# Side-chain variants of a minibinder designed against a nitroreductase

The starting design is a 74-residue minibinder that sits against a nitroreductase from Actinomycetes, presenting its first two helices and the loop between them.

Target sequence: MSDWNKGVIEEFRANEGRVGGPFQGAPMILIHHIGARTGTVRVSPLRYFPQDDGSMLIIASKGGAPDNPDWFHNIRANPRFEVAVGTEAFPVEAEVLTADERAAVWPAIVAEAPGFGEYEKKTDRVMPVLRLRRVG

Starting design: SKEKLKKVDDEFKDVLEQLFPGFDKEAFSAILDIYIKKGLLTKKDVKELKKEIEKMPEVDFEEVKKKVKEKILN

All structures and binding effects described here come from computation, not measurement.

In binder helix 1, Glu11, Asp14 and Gln18 form hydrogen bonds with the target's N-terminal segment, Ser2 to Asn5, while Lys13 and Glu17 meet target Asp70. Binder Val15, together with Ile31 and Ile34 of helix 2, lies against target Trp4. In the connecting loop, binder Phe20 contacts target Phe23 and Arg47, binder Pro21 rests on the target helix bearing Phe116 and Tyr119, and the binder's own Phe23 meets target Pro22. Each variant is compared with its parent, the best design up to that point, and all mutations are in the binder.

(1) Mutating leucine 16 to tyrosine seems not to matter for predicted binding. This helix 1 leucine lies against target Lys62, and tyrosine keeps that contact while extending to target Ala65. The extra reach apparently adds little, and the starting design remains the parent.

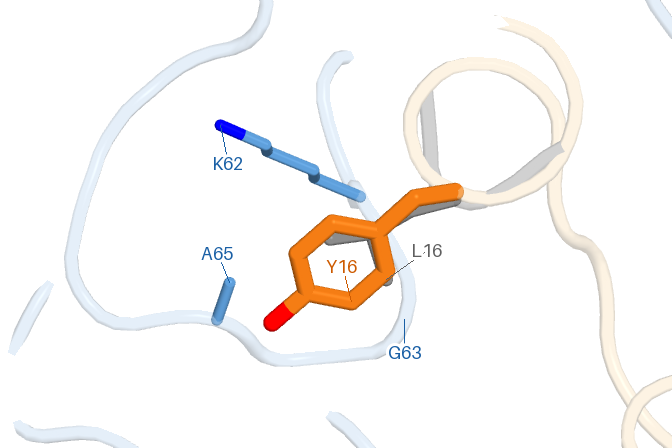
Leucine 16 to tyrosine, with the old side chain in gray, the new one in orange, and target Lys62, Gly63 and Ala65 in blue. Here and below, any dashes link polar atoms that lie close in one sampled model; a bond that most other predictions lack is treated as absent in the text.

(2) The variant with phenylalanine 20 changed to isoleucine is predicted to outperform the parent. Both loop residues contact target Phe23 and Arg47. The hydrogen bond from this position's backbone to target Tyr119 disappears, while binder Asp24 comes to rest against that tyrosine. A smaller, branched hydrophobic group may let the loop settle more comfortably without giving up its packing. Ile20 is carried forward.

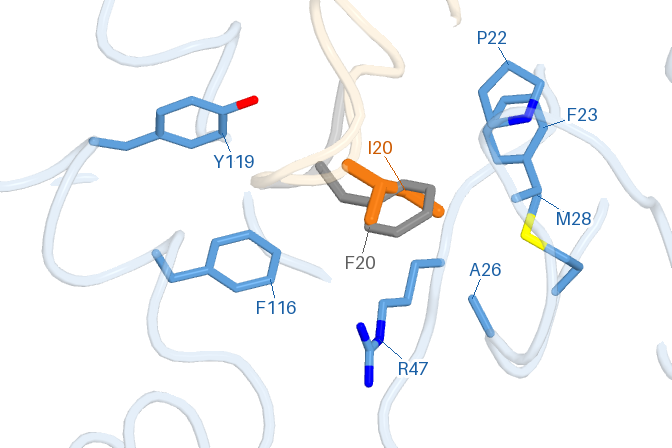
Phenylalanine 20 to isoleucine, among target residues including Phe23, Arg47 and Tyr119.

(3) The computed effect of glutamate 17 to phenylalanine on binding is strongly unfavorable. In the parent, this helix 1 glutamate fits against target Lys62, Pro69 and Asp70 and hydrogen-bonds to the Asp70 backbone, while its own backbone bonds to target Trp71. The variant cannot be placed reliably, so its contacts are unknown. A phenyl ring cannot supply the side-chain hydrogen bond and may also be too bulky here.

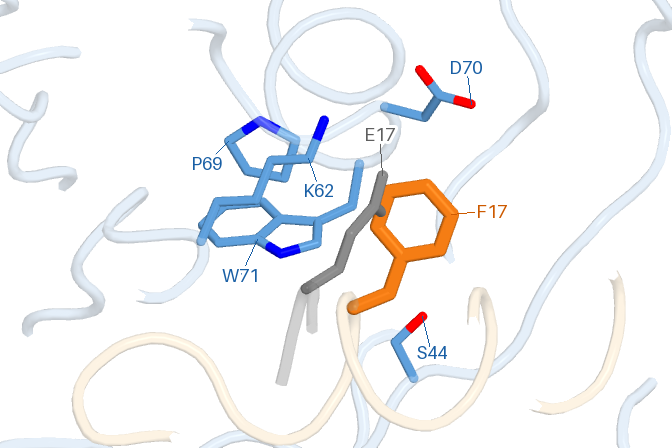
Glutamate 17 to phenylalanine, laid onto the parent's pose beside target Lys62, Pro69, Asp70 and Trp71.

(4) With glutamate 26 mutated to glutamine, the binder is expected to hold the target about as firmly as before. The helix 2 glutamate leans on target Pro22, whereas glutamine only grazes Gly21 and Pro22. Binder Lys38 gains a salt bridge to target Asp3, but binder Asp24 and Ile31 lose their packing with target Tyr119 and Trp4, respectively. These shifts may offset one another, and the mutation is not kept.

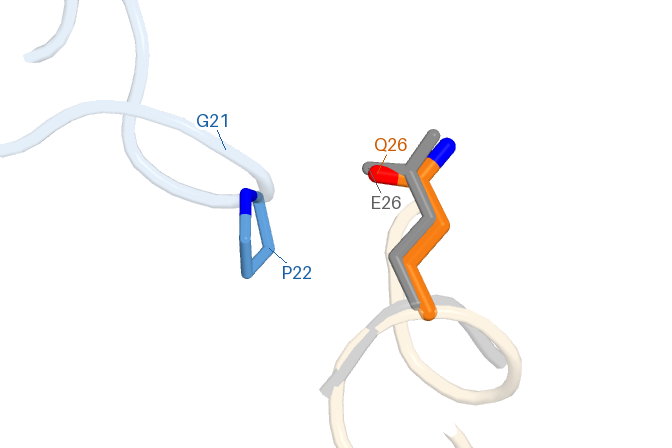
Glutamate 26 to glutamine, next to target Gly21 and Pro22.

(5) Glutamate 17 to tyrosine seems to hurt predicted binding severely. No dependable bound arrangement emerges to compare with the glutamate's contacts around target Asp70. Adding a hydroxyl does not rescue the ring, which suggests that this site needs the shape or charge of glutamate as well as a group able to hydrogen-bond.

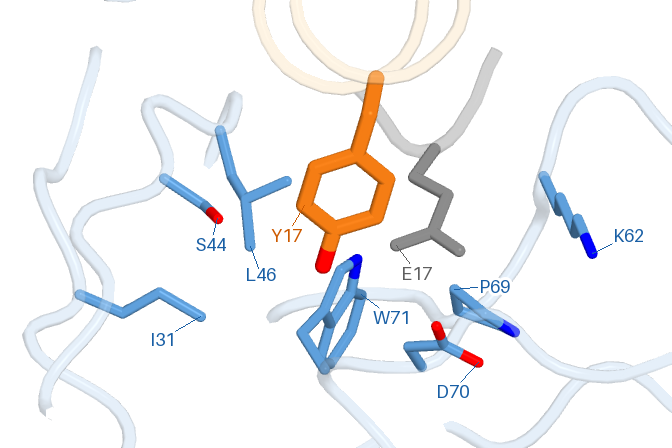
Glutamate 17 to tyrosine, superimposed on the parent's pose near target Leu46, Lys62, Pro69, Asp70 and Trp71.

(6) The isoleucine 34 to leucine variant roughly matches the parent in the calculations. Leucine preserves the contact between helix 2 and target Trp4 and adds one with target Asp3. Either isomer appears to offer the indole ring an adequate nonpolar surface, and Ile34 stays.

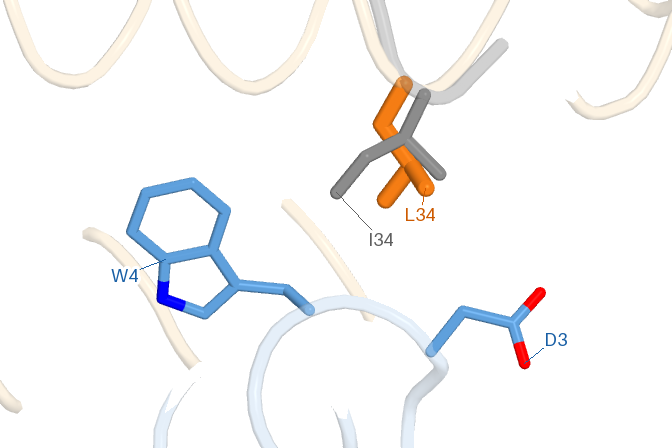
Isoleucine 34 to leucine, with target Asp3 and Trp4.

(7) Leucine 19 to valine has essentially no effect on modelled binding. Both loop residues merely brush target Ser61, Gly63 and Tyr119, so shortening the side chain probably sacrifices little. A salt bridge appears between binder Lys38 and target Asp3 without an overall gain, and the parent is unchanged.

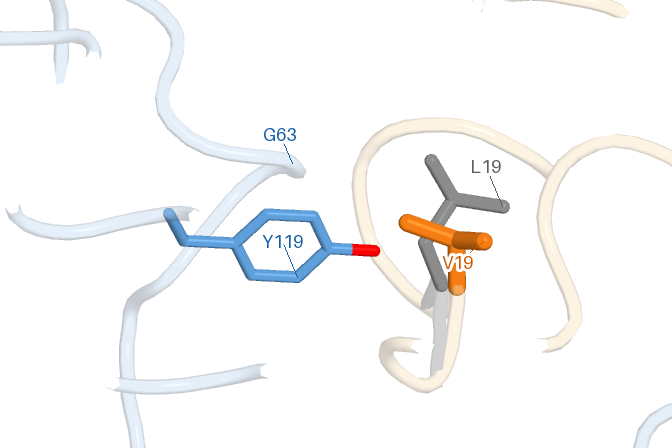
Leucine 19 to valine, near target Gly63 and Tyr119.

(8) With glutamate 17 shortened to aspartate, the binder is predicted to hold the target less firmly. Aspartate touches target Pro69 and Trp71, and its backbone still bonds to Trp71, but it loses Lys62 and Asp70, including the hydrogen bond to the Asp70 backbone. Packing with target Trp4 and Pro22 also thins, despite new polar contacts at target Ser2 and Asp3. Since the charge is the same, the reach of glutamate is probably what is missed.

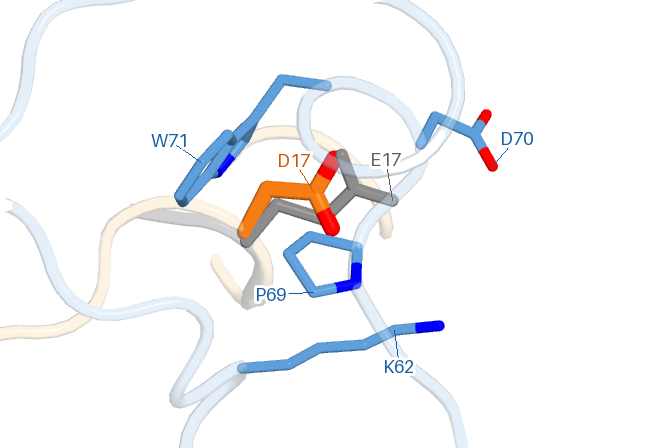
Glutamate 17 to aspartate, with target Lys62, Pro69, Asp70 and Trp71.

(9) Valine 15 to tyrosine appears to be very damaging to computed binding. Valine sits on helix 1 directly against target Trp4, and the tyrosine variant has no trustworthy placement on the target. A plausible reason is that the large ring cannot fit where the helix approaches the tryptophan so closely.

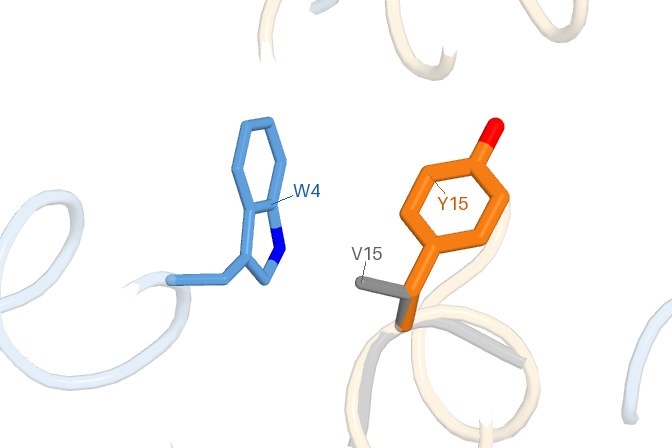
Valine 15 to tyrosine, beside target Trp4.

(10) The leucine 19 to tyrosine variant is predicted to underperform the parent. Where leucine only skims the surface, tyrosine presses against target Arg47 and Phe116. Binder Lys7 gains a salt bridge to target Asp3, and binder Ile20 trades target Arg47 for Pro22, while binder Gln18 and Asp24 lose their packing with target Leu46 and Tyr119, respectively. The ring seems to win its contacts by displacing well-seated neighbors.

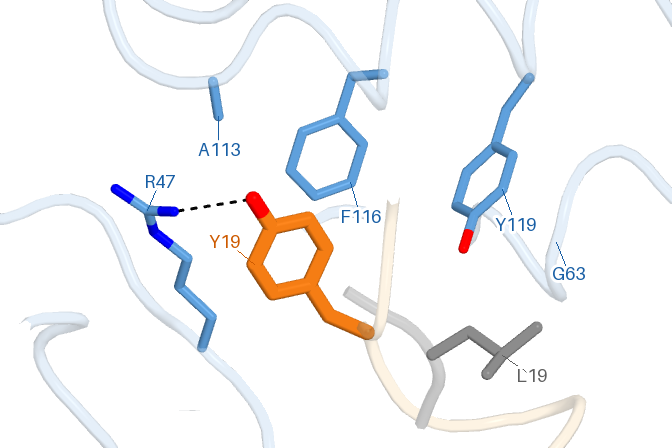
Leucine 19 to tyrosine, among target residues including Arg47, Phe116 and Tyr119.

(11) The modelled effect of glutamine 18 to asparagine on binding is unfavorable. At the end of helix 1, either amide hydrogen-bonds to target Asn5 and lies against target Pro45 and Leu46, so the local contacts do not explain the result. Elsewhere, binder Lys38 pairs with target Asp3 and binder Glu11 loses its packing with target Trp4, possibly because the shorter side chain shifts the helix.

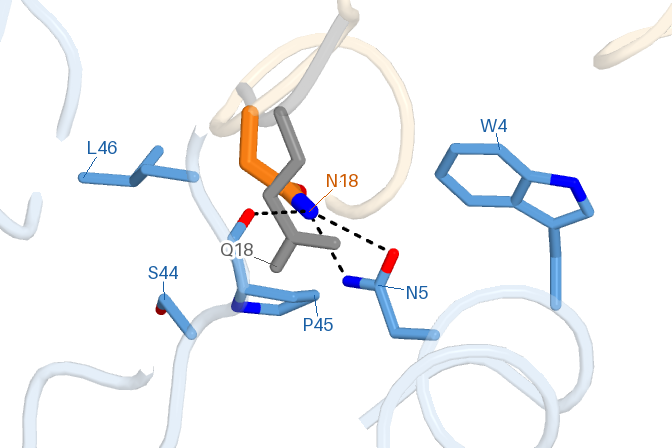
Glutamine 18 to asparagine, with target Trp4, Asn5, Pro45 and Leu46.

(12) With proline 21 changed to tyrosine, the binder is expected to hold the target far less firmly. Proline nestles against target Gly115, Phe116 and Tyr119, whereas the variant's position on the target is uncertain. The compact proline ring probably both fits this helical surface and restrains the binder loop, and tyrosine may do neither.

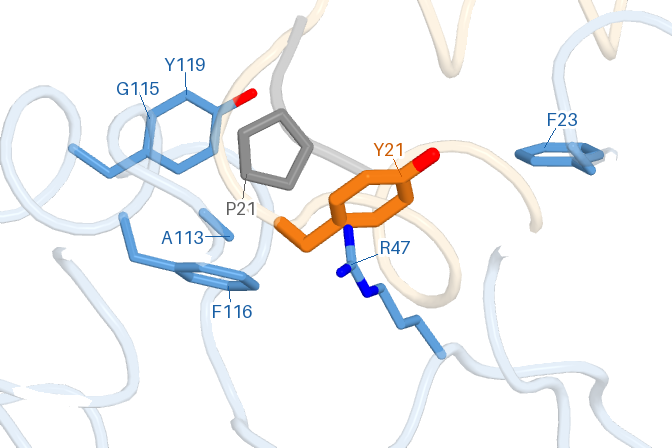
Proline 21 to tyrosine, near target Arg47, Gly115, Phe116 and Tyr119.

(13) Mutating the binder's phenylalanine 23 to threonine seems to help predicted binding greatly. Both residues touch target Pro22. Binder Glu26 gains contact with target Gly21, while binder Asp24 loses both its hydrogen bond and its packing with target Tyr119. These changes do not readily explain so large a gain, although a small polar residue just before helix 2 may suit the start of that helix. Thr23 joins Ile20 in the new parent.

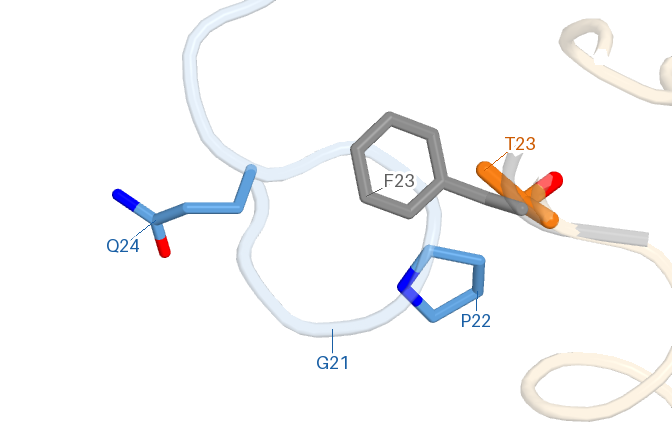
Binder phenylalanine 23 to threonine, beside target Gly21, Pro22 and Gln24.

(14) The proline 21 to serine variant is computed to underperform this new parent. Serine retains target Gly115 and Phe116 and hydrogen-bonds to target Arg47, but no longer rests on Tyr119. Other hydrogen bonds form with target Trp4 and Tyr119, while packing with target Asp70 and Gly21 is lost. Because both a small and a large replacement fare worse, proline's shape and rigidity probably count for more than the added hydrogen bonds.

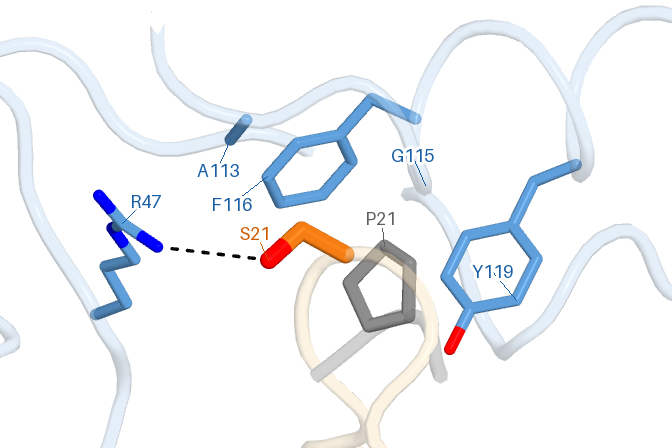
Proline 21 to serine, with target Arg47, Gly115, Phe116 and Tyr119.

(15) Glutamate 11 to aspartate has a favorable predicted effect on binding. This helix 1 glutamate lies across target Ser2, Asp3 and Trp4, hydrogen-bonding to Ser2 and to the backbone of Asp3 and Trp4. Aspartate keeps the backbone bonds and the Trp4 packing, sheds the rest, and remains near the negative charge of Asp3. Backbone NH groups at the start of a helix are good partners for a carboxylate, and the shorter side chain may engage them with less loss of flexibility. Asp11 is carried forward.

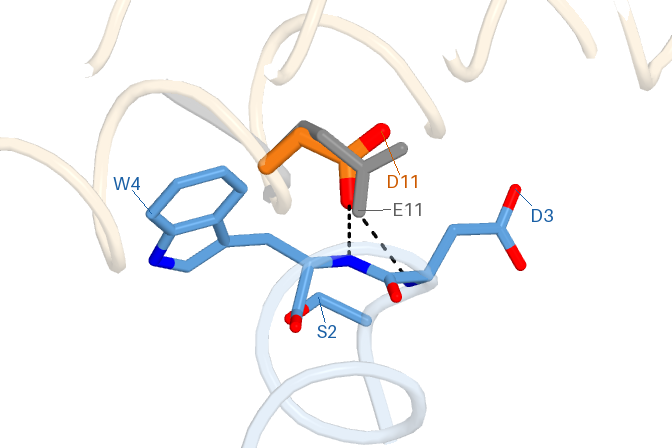
Glutamate 11 to aspartate, next to target Ser2, Asp3 and Trp4.

(16) With glutamate 26 mutated to phenylalanine, the modelled hold on the target is much weaker. The ring keeps target Pro22 but exchanges Gly21 for Trp4. Binder Asp11 loses its hydrogen bonds to the backbone of target Asp3 and Trp4, while binder Asp14 gains contacts with target Met1 and Ser2. By reaching Trp4, the ring may push the target's N-terminal segment out of register with helix 1.

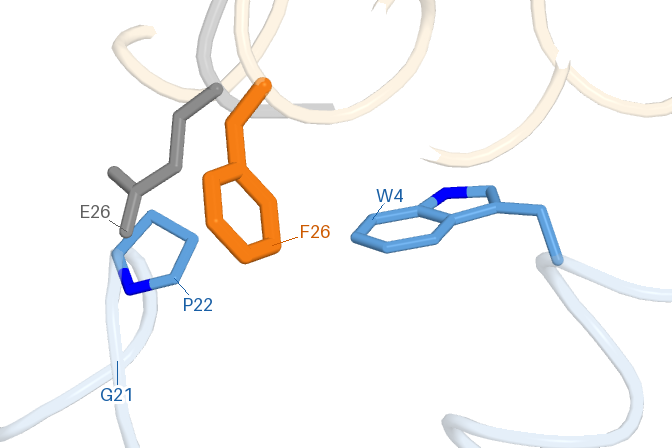
Glutamate 26 to phenylalanine, with target Trp4, Gly21 and Pro22.

(17) Glutamate 26 to glutamine, now in the parent carrying Asp11, Ile20 and Thr23, again seems to make little difference to predicted binding. Glutamine keeps the packing with target Gly21 and Pro22 and adds a hydrogen bond to the Gly21 backbone. The negative charge appears dispensable here, but removing it brings no advantage, and Glu26 stays.

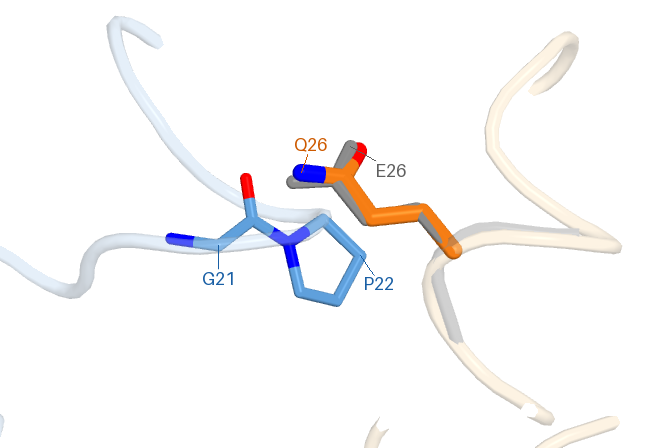
Glutamate 26 to glutamine, beside target Gly21 and Pro22.

The best design overall is variant 15, which combines glutamate 11 to aspartate, phenylalanine 20 to isoleucine and phenylalanine 23 to threonine. It ranks far above the starting design, and its interface is predicted with confidence.

Final sequence: SKEKLKKVDDDFKDVLEQLIPGTDKEAFSAILDIYIKKGLLTKKDVKELKKEIEKMPEVDFEEVKKKVKEKILN

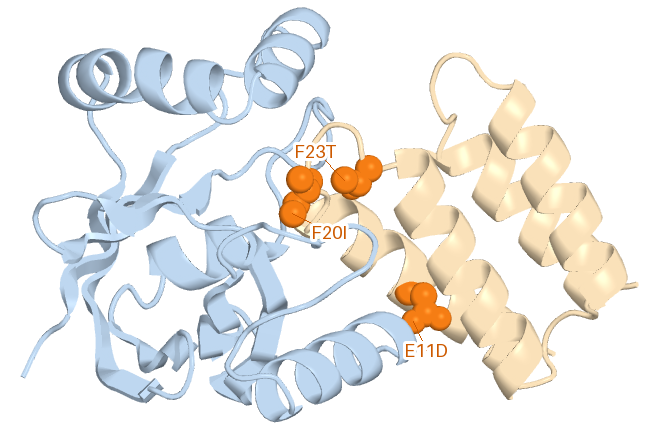
The whole final complex, with the target in pale blue, the binder in pale orange, and the side chains that differ from the start as orange spheres.

Against this target, the predictions favor a first helix with polar side chains of well-matched length. Aspartate is preferred at binder position 11, facing the backbone of target Asp3 and Trp4, and glutamate at 17, reaching the backbone of target Asp70, even though each acid sits near a like charge. Glutamine is preferred at 18, where it joins binder Asp14 in bonding to target Asn5. Target Trp4 is covered by modest aliphatic residues of the binder: Val15, Ala30, Ile31 and either isoleucine or leucine at 34. In the binder loop, the favored residues are compact: isoleucine at 20 against target Phe23 and Arg47, proline at 21 against target Gly115, Phe116 and Tyr119, and threonine at 23 against target Pro22.

The predictions tolerate tyrosine at binder position 16, valine at 19 and glutamine at 26 without rewarding them. They disfavor shortening residue 17 or 18, replacing Pro21, and introducing aromatic rings at 15, 17, 19 or 26, even where a ring makes new contacts of its own.